# Tuning a minibinder against a Rep protein WH1 domain

A lone tryptophan is the only strand residue in this binding site, which is otherwise made of helices and loops rich in leucine and glutamate. The target is the Initiator Rep protein WH1 domain-containing protein from Planomicrobium sp. MB-3u-38.

Target sequence: MSKHPIVIQGTSFLQAKESDLLTEKELAIVLEIVSMVDSTDEDDKDYEWSVQEWYEILGITGSNRDLQFKNIFQDLMMKIVEIPREGRGWLLTHWISSVLYSKNTETVKIGLTPELRPYFLHLKHSLKLE

The starting minibinder had 94 residues: MEKEEFFNFLRSKHPELARELSELLDINVEENQEEFLEKLRKILEKIREMSDEDLEEFNRLSAGYLPEFLRRFFRRQIRRFRKRRRRRRRRRRR

The two are predicted to dock like this:
């Protein structure tokens, strides 16, 4: 019916009335990124995994594994995130800015939108992981 | 039978953790993400209190019983908890 962004306020990211909530697999992606972020990281830090790690985490089996992987991340990247700016408007963005699959090395490099880094760190802190 | 071994270990040594983890696994993540995350926080607090021996057993016995993303997540966090314990012990020795 309508496209509504996911609005993040603190650790609560379920403000939209639409079906654009994170699936279990998408939450797994977010939690993996939370595990990797560190408060000492620079704003443009990318994070790297083997693609085999992602197949295990996401339960991807069978044929065309890289297509299955791509589709899950594409679905997450299509979800719009809204960050309110305290009376100065809003920012529309995405959970992650880029996913680079390197076939030759079988690695995946994930980039975060810089404005979302504080929210990943906040979620990490609220789960008391640091 | 391996499912029973994991929960038997937890119930005998960490009964609150066993209950909290069982409840977490029953949560519909796609409908109750905030509840899932709050329960996850409580579980992590209890895991942080476990001895190194029990943390190793947790990692070993949980394979195949937890969703893989949770198992991997807990394994990563347990590694970080134990690393911090080693640093605190080193500082106290100085």
């Amino acid at each position: 019916m309508s496209k509504h962004p996911i609005v993040i306020q603190g650790t609560s990211f379920l403000q939209a009335k639409e079906s654009d909530l994170l699936t279990e697999k998408e939450l797994a992606i977010v939690l993996e990124i939370v595990s990797m972020v560190d408060s000492t990281d620079e704003d443009d830090k990318d994070y790297e995994w083997s693609v085999q790690e992602w197949y295990e985490i996401l339960g991807i089996t069978g044929s065309n594994r890289d297509l299955q992987f791509k589709n899950i991340f594409q679905d997450l990247m299509m979800k719009i995130v809204e960050i309110p700016r305290e009376g100065r408007g809003w920012l529309l963005t995405h959970w992650i800015s880029s996913v680079l699959y390197s076939k030759n090395t079988e690695t995946v490099k994930i980039g975060l939108t810089p404005e979302l880094r504080p929210y990943f760190l906040h979620l990490k802190h609220s789960l008391k992981l640091e | 039978m391996e499912k029973e071994e994991f929960f038997n270990f937890l119930r005998s040594k960490h009964p609150e953790l066993a209950r909290e983890l069982s409840e977490l696994l029953d949560i519909n993540v796609e409908e109750n993400q905030e509840e899932f995350l709050e329960k996850l926080r409580k579980i992590l607090e209890k895991i942080r209190e476990m001895s190194d021996e029990d943390l190793e057993e947790f990692n070993r016995l949980s394979a195949g019983y937890l969703p893989e993303f949770l198992r991997r997540f807990f394994r990563r966090q347990i590694r970080r908890f134990r690393k911090r314990r080693r640093r605190r012990r080193r500082r106290r020795r100085r």

Every structure and binding effect here came from computation, not experiment. Each trial applied substitutions to the best binder so far, called the parent sequence. Residues belong to the binder unless marked as the target's.

## Trial 1: F69V/R80D/R84I

In helix 5, Phe69 packed against target Glu24 and Ala28, Arg80 hydrogen-bonded to the backbone of target Ser35, and Arg84 touched target Glu130. The substitutions appeared highly detrimental to predicted binding.

Val69 reached target Ala28 and Ile57, while Asp80 and Ile84 found no steady partners. Shrinking the ring and removing positive charge near an acidic surface may both have contributed.

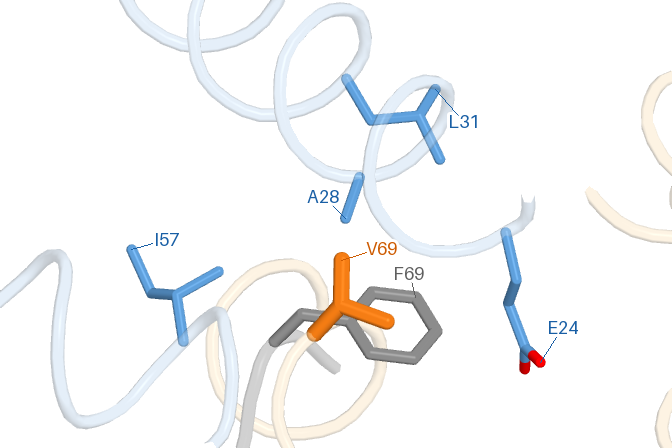
F69V near target Glu24, Ala28 and Ile57, with the old side chain gray, the new one orange and target residues blue. Throughout, dashed lines are the polar contacts of just the one model drawn; the discussion ignores those that don't recur across predictions.

## Trial 2: Q33M/F36L/L40K

Along helix 3, Gln33 hydrogen-bonded to the backbone of target Leu22, Phe36 touched target Leu27, and Leu40 met target Leu31 and Leu127. The variant was predicted to perform far worse than the parent sequence.

No reliable bound arrangement emerged. Placing lysine among leucines was a plausible cause, though it was never tested alone.

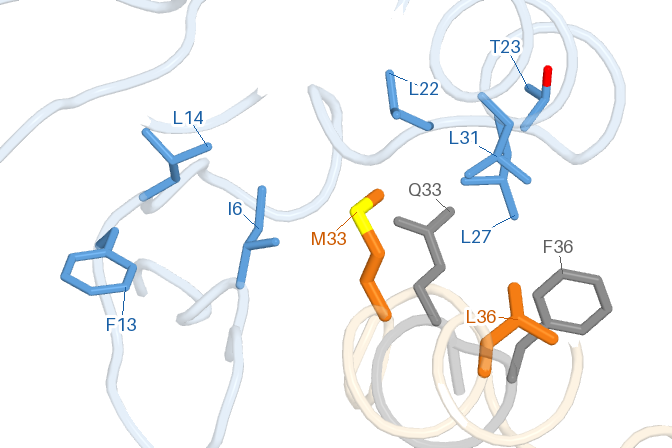
Q33M/F36L with target Leu22, Leu27 and Leu31.

## Trial 3: R48Q

Arg48, in helix 3, hydrogen-bonded to the backbone of target Lys128. In the model, R48Q seemed binding-neutral.

Glutamine kept that bond, suggesting that a neutral donor could serve as well as a charged one.

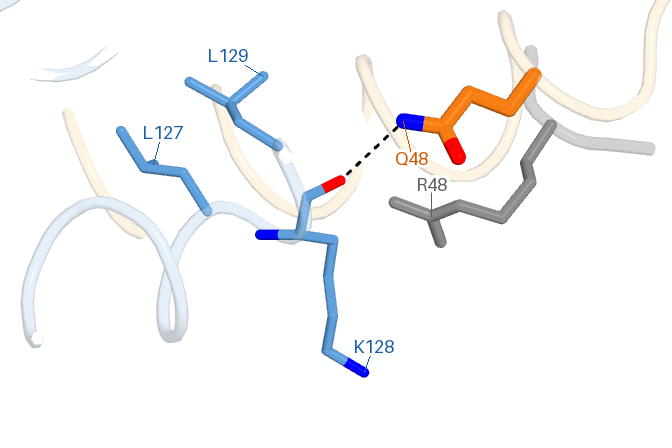
R48Q beside target Leu127, Lys128 and Leu129.

## Trial 4: E68K/R76W/R84M

In helix 5, Glu68 sat against the like-charged target Glu56, Arg76 formed a salt bridge with target Glu32, and Arg84 touched target Glu130. The set appeared detrimental to predicted binding.

Trp76 packed on target Glu53 and Ile57, Lys68 had no steady partner, and Met84 only grazed the target. Arg80 picked up the bridge to target Glu32, but Leu40 lost its leucine contacts, which may have mattered more.

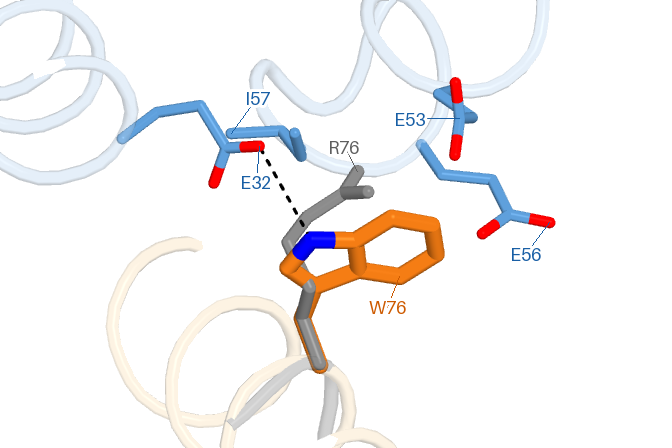
R76W near target Glu32, Glu53 and Ile57, with the old binder overlaid on the new pose.

## Trial 5: L37A

Leu37, in helix 3, only brushed target Leu31, Leu123 and Leu127. The variant performed worse than the parent sequence in the prediction.

Alanine kept just a faint contact with target Leu127. The larger side chain had probably filled useful hydrophobic space despite its loose fit.

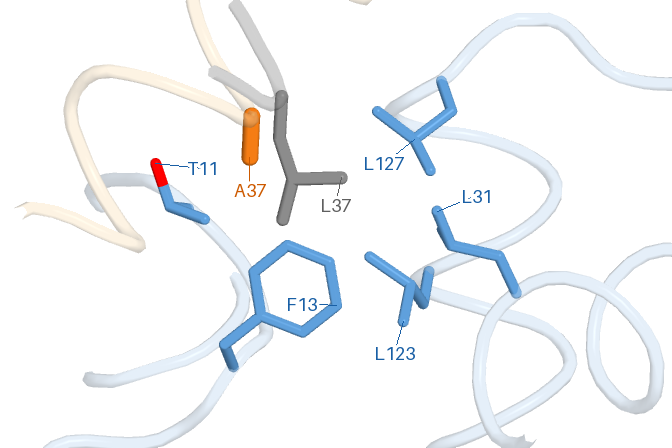
L37A facing target Leu31, Leu123 and Leu127.

## Trial 6: V29I

Val29, in the loop before helix 3, rested on target Leu27. V29I seemed to leave computed binding about unchanged.

Isoleucine packed on target Glu24 instead, apparently trading one contact for a comparable one.

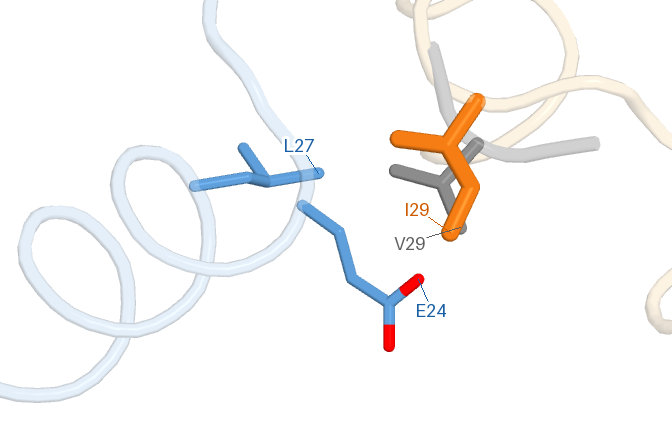
V29I beside target Glu24 and Leu27.

## Trial 7: R41G

Arg41, in helix 3, lay against target Ser126 and Leu127, close to the positive target Lys128. R41G appeared beneficial to predicted binding and entered the parent sequence.

Glycine scarcely touched these residues. Elsewhere, Arg80 gained a salt bridge to target Glu32 and Glu68 left target Glu56, although Glu45 lost its bridge to target Lys128. Relief of repulsion or crowding may have outweighed glycine's usual cost in a helix.

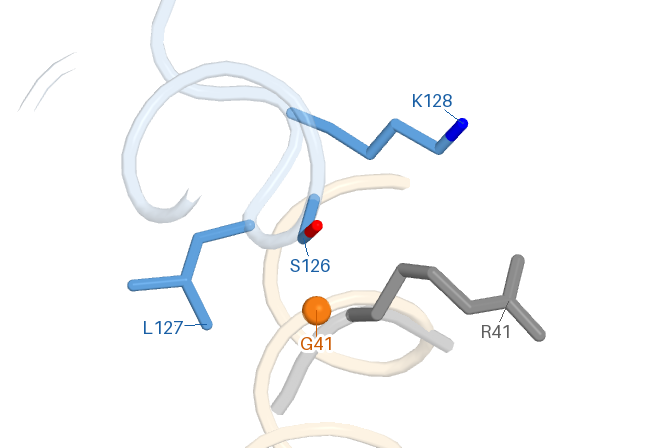
R41G beside target Ser126, Leu127 and Lys128.

## Trial 8: F73M

Phe73, in helix 5, packed against target Leu31. The variant was predicted to fall short of the parent sequence.

Methionine touched target Leu31 and Leu129, but the binder shifted, and Arg76 lost its salt bridge to target Glu53. The rigid ring may have held the helix in place better than a flexible chain.

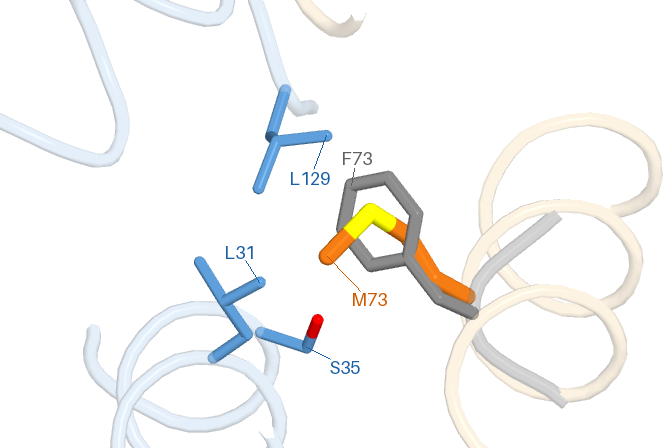
F73M near target Leu31 and Leu129, with the old binder overlaid on the new pose.

## Trial 9: R48E/R72N/R76N

Arg48 bonded to the backbone of target Lys128, and Arg72 to that of target Glu56. Arg76 bridged target Glu32 and Glu53. Together, the substitutions seemed to hurt modelled binding badly.

Asn72 kept its hydrogen bond, but Glu48 and Asn76 made only glancing contacts. Glutamate cannot donate to a backbone carbonyl, and asparagine cannot form salt bridges, so either could have been costly.

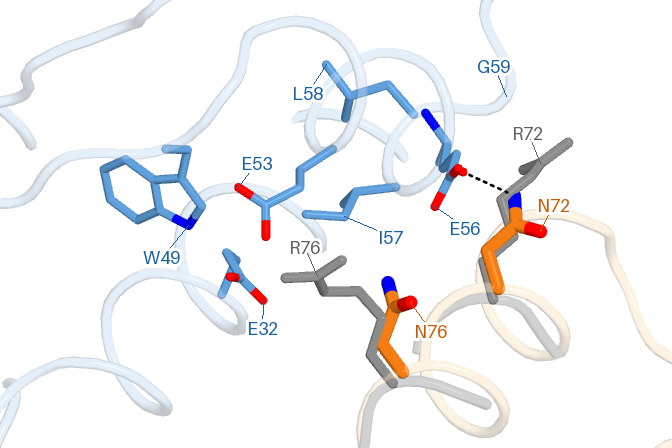
R72N/R76N near target Glu32, Glu53, Glu56 and Ile57.

## Trial 10: Q33I

Gln33 touched target Leu21 and Leu22, bonding to the latter's backbone. Q33I appeared inconsequential for predicted binding.

Isoleucine packed on target Phe13, Gln15 and Leu27, and Glu34 gained a bond to the backbone of target Phe13. These gains perhaps offset the bonds lost at positions 30 and 33.

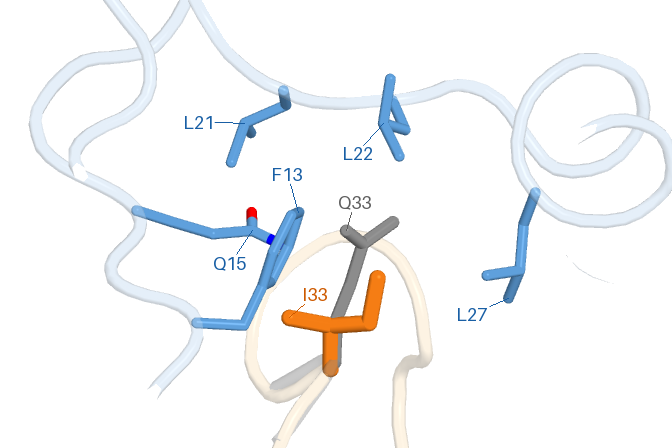
Q33I among target Phe13, Gln15, Leu22 and Leu27.

## Trial 11: G41R/L55F/N59D

Gly41 lay lightly against target residues 126 to 128, while Leu55 and Asn59, in helix 4, had no steady target contact. The variant's computed performance was worse than the parent sequence's.

Arg41 pressed on target Leu127 and Lys128, while Leu40 and Leu44 lost leucine contacts. This agreed with trial 7, though the helix 4 substitutions, still without target partners, could have contributed.

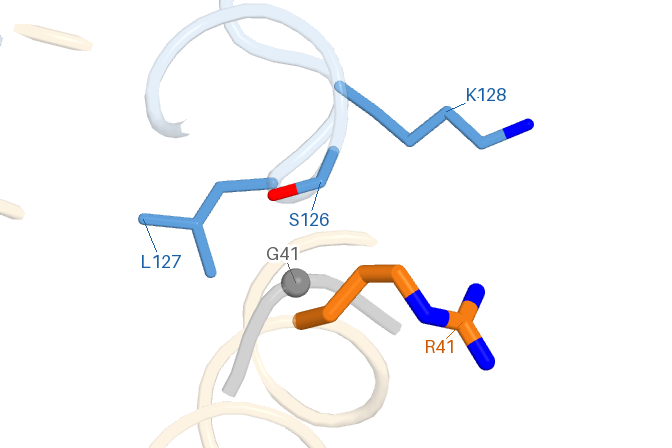
G41R beside target Ser126, Leu127 and Lys128.

## Trial 12: E30D/E45D/R48E

Glu30, in the loop, touched target Thr23 and bonded to the backbone of target Glu24. Glu45 and Arg48 both contacted target Lys128. The trio seemed to weaken predicted binding sharply.

Asp45 kept its contact, but the shorter Asp30 lost its hydrogen bond, as did Glu48. R48E had now featured in two large losses, making it suspect without isolating it.

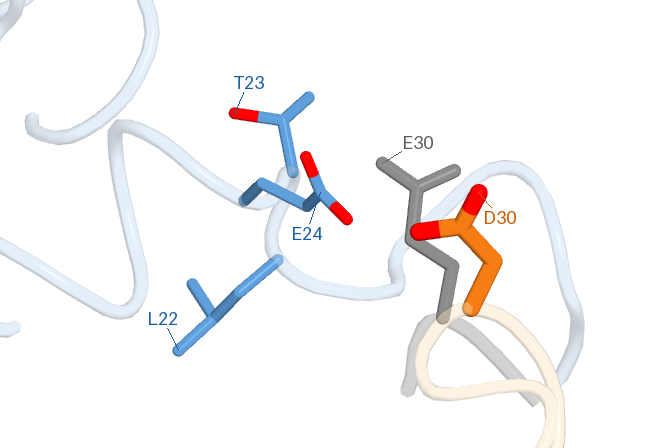
E30D near target Leu22, Thr23 and Glu24.

## Trial 13: R72N

Arg72 bonded to the backbone of target Glu56 and packed on target Ile57 and Gly59. R72N appeared to make little difference to modelled binding.

Asparagine preserved the bond without the packing. The loss in trial 9 therefore probably involved R48E, R76N or both.

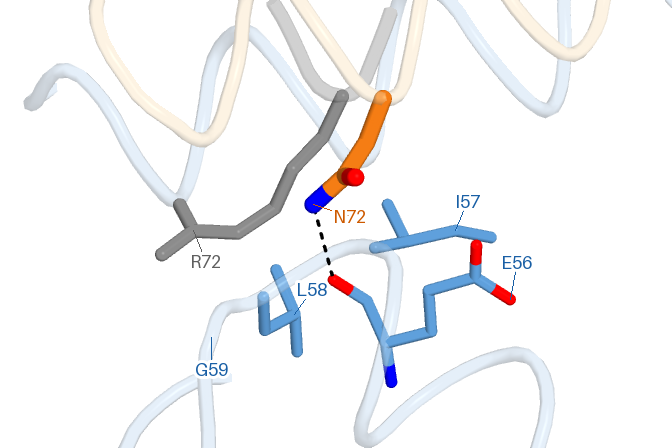
R72N beside target Glu56, Ile57 and Gly59.

## Trial 14: E34K/R75E/F81W

Glu34, in helix 3, grazed target Ser12 and Phe13. In helix 5, Arg75 had no steady partner and Phe81 brushed target Leu129. The variant was predicted to perform worse than the parent sequence.

None of the new side chains made firm contact, and Gln77 lost its hydrogen bond to target Ser35. The contacts did not point to a single cause.

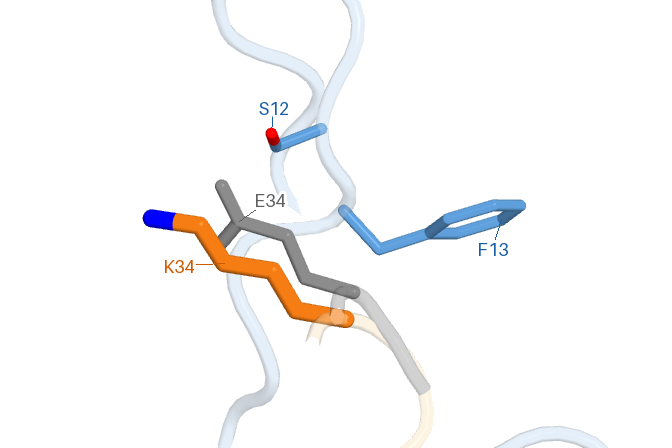
E34K near target Ser12 and Phe13.

## Trial 15: E30I/F36L/L44Y

Glu30 held target Thr23 and Glu24, while Phe36 and Leu44 packed on target Leu27 and Leu129, respectively. In the model, the combination seemed binding-neutral.

The binder shifted, with Ile30 disengaged, Leu36 barely reaching the target, and Tyr44 against target Lys128 and Leu129. New contacts, including Leu37 with target Leu123, may have compensated.

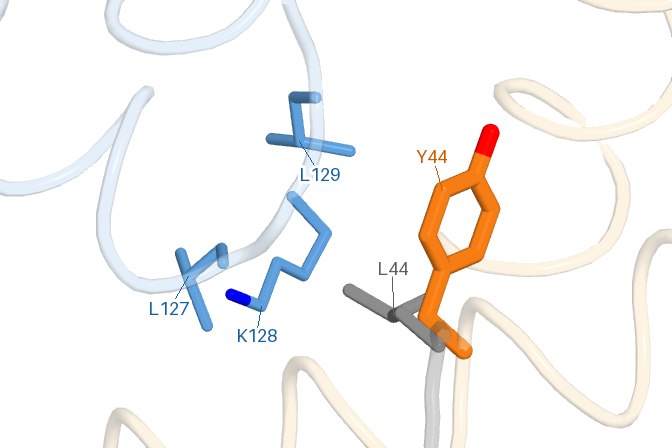
L44Y beside target Leu127, Lys128 and Leu129.

## Trial 16: R19E/E34N/F69W

Arg19, in helix 2, had no steady target contact, Glu34 skimmed target Ser12 and Phe13, and Phe69 packed on target Glu24 and Leu27. The substitutions appeared beneficial to predicted binding and were kept.

Asn34 packed on target Ser12 and bonded to the backbone of target Phe13. Trp69 both packed on and hydrogen-bonded to target Glu24, while Glu19 stayed unengaged. The added donors, an amide and an indole, offered a likely explanation, but neither was tested alone.

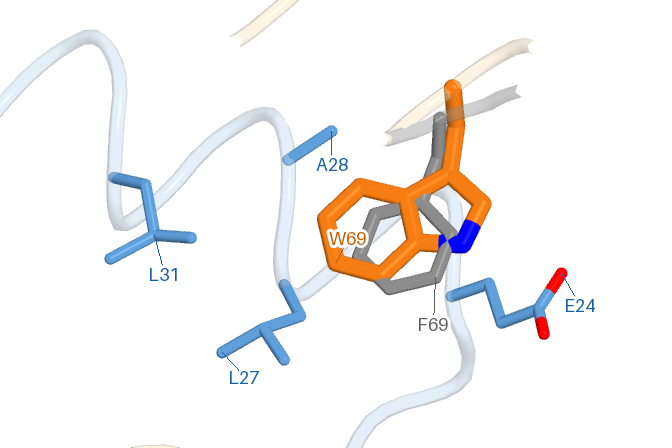
F69W near target Glu24, Leu27 and Ala28.

## What this target wants

The best design carried R19E/E34N/R41G/F69W. Its modelled interface was confident, and its predicted binding was far better than the starting design's.

Final sequence: MEKEEFFNFLRSKHPELAEELSELLDINVEENQNEFLEKLGKILEKIREMSDEDLEEFNRLSAGYLPEWLRRFFRRQIRRFRKRRRRRRRRRRR

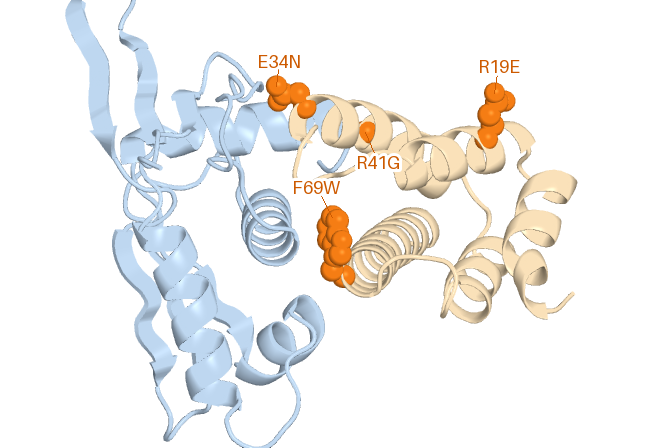
The final complex, with the target pale blue, the binder pale orange and side chains that differ from the start as orange spheres.

The predictions favored hydrophobic side chains at binder positions 36, 37, 40, 44 and 73, facing target Leu27, Leu31, Leu127 and Leu129. Single substitutions supported leucine over alanine at 37 and phenylalanine over methionine at 73.

Around that patch, the best model used Arg76 and Arg80 against target Glu32 and Glu53, Gln77 against target Ser35, and hydrogen-bond donors at 34 and 69. Positions 29, 33, 48 and 72 each tolerated an alternative, with both replacements at 48 and 72 preserving a backbone bond.

The clearest thing to avoid was arginine at 41, beside target Lys128, where glycine was preferred. On the weaker evidence of combined substitutions, the predictions also argued against lysine at 40, glutamate at 48, valine at 69, and removing the arginines at 76 and 80.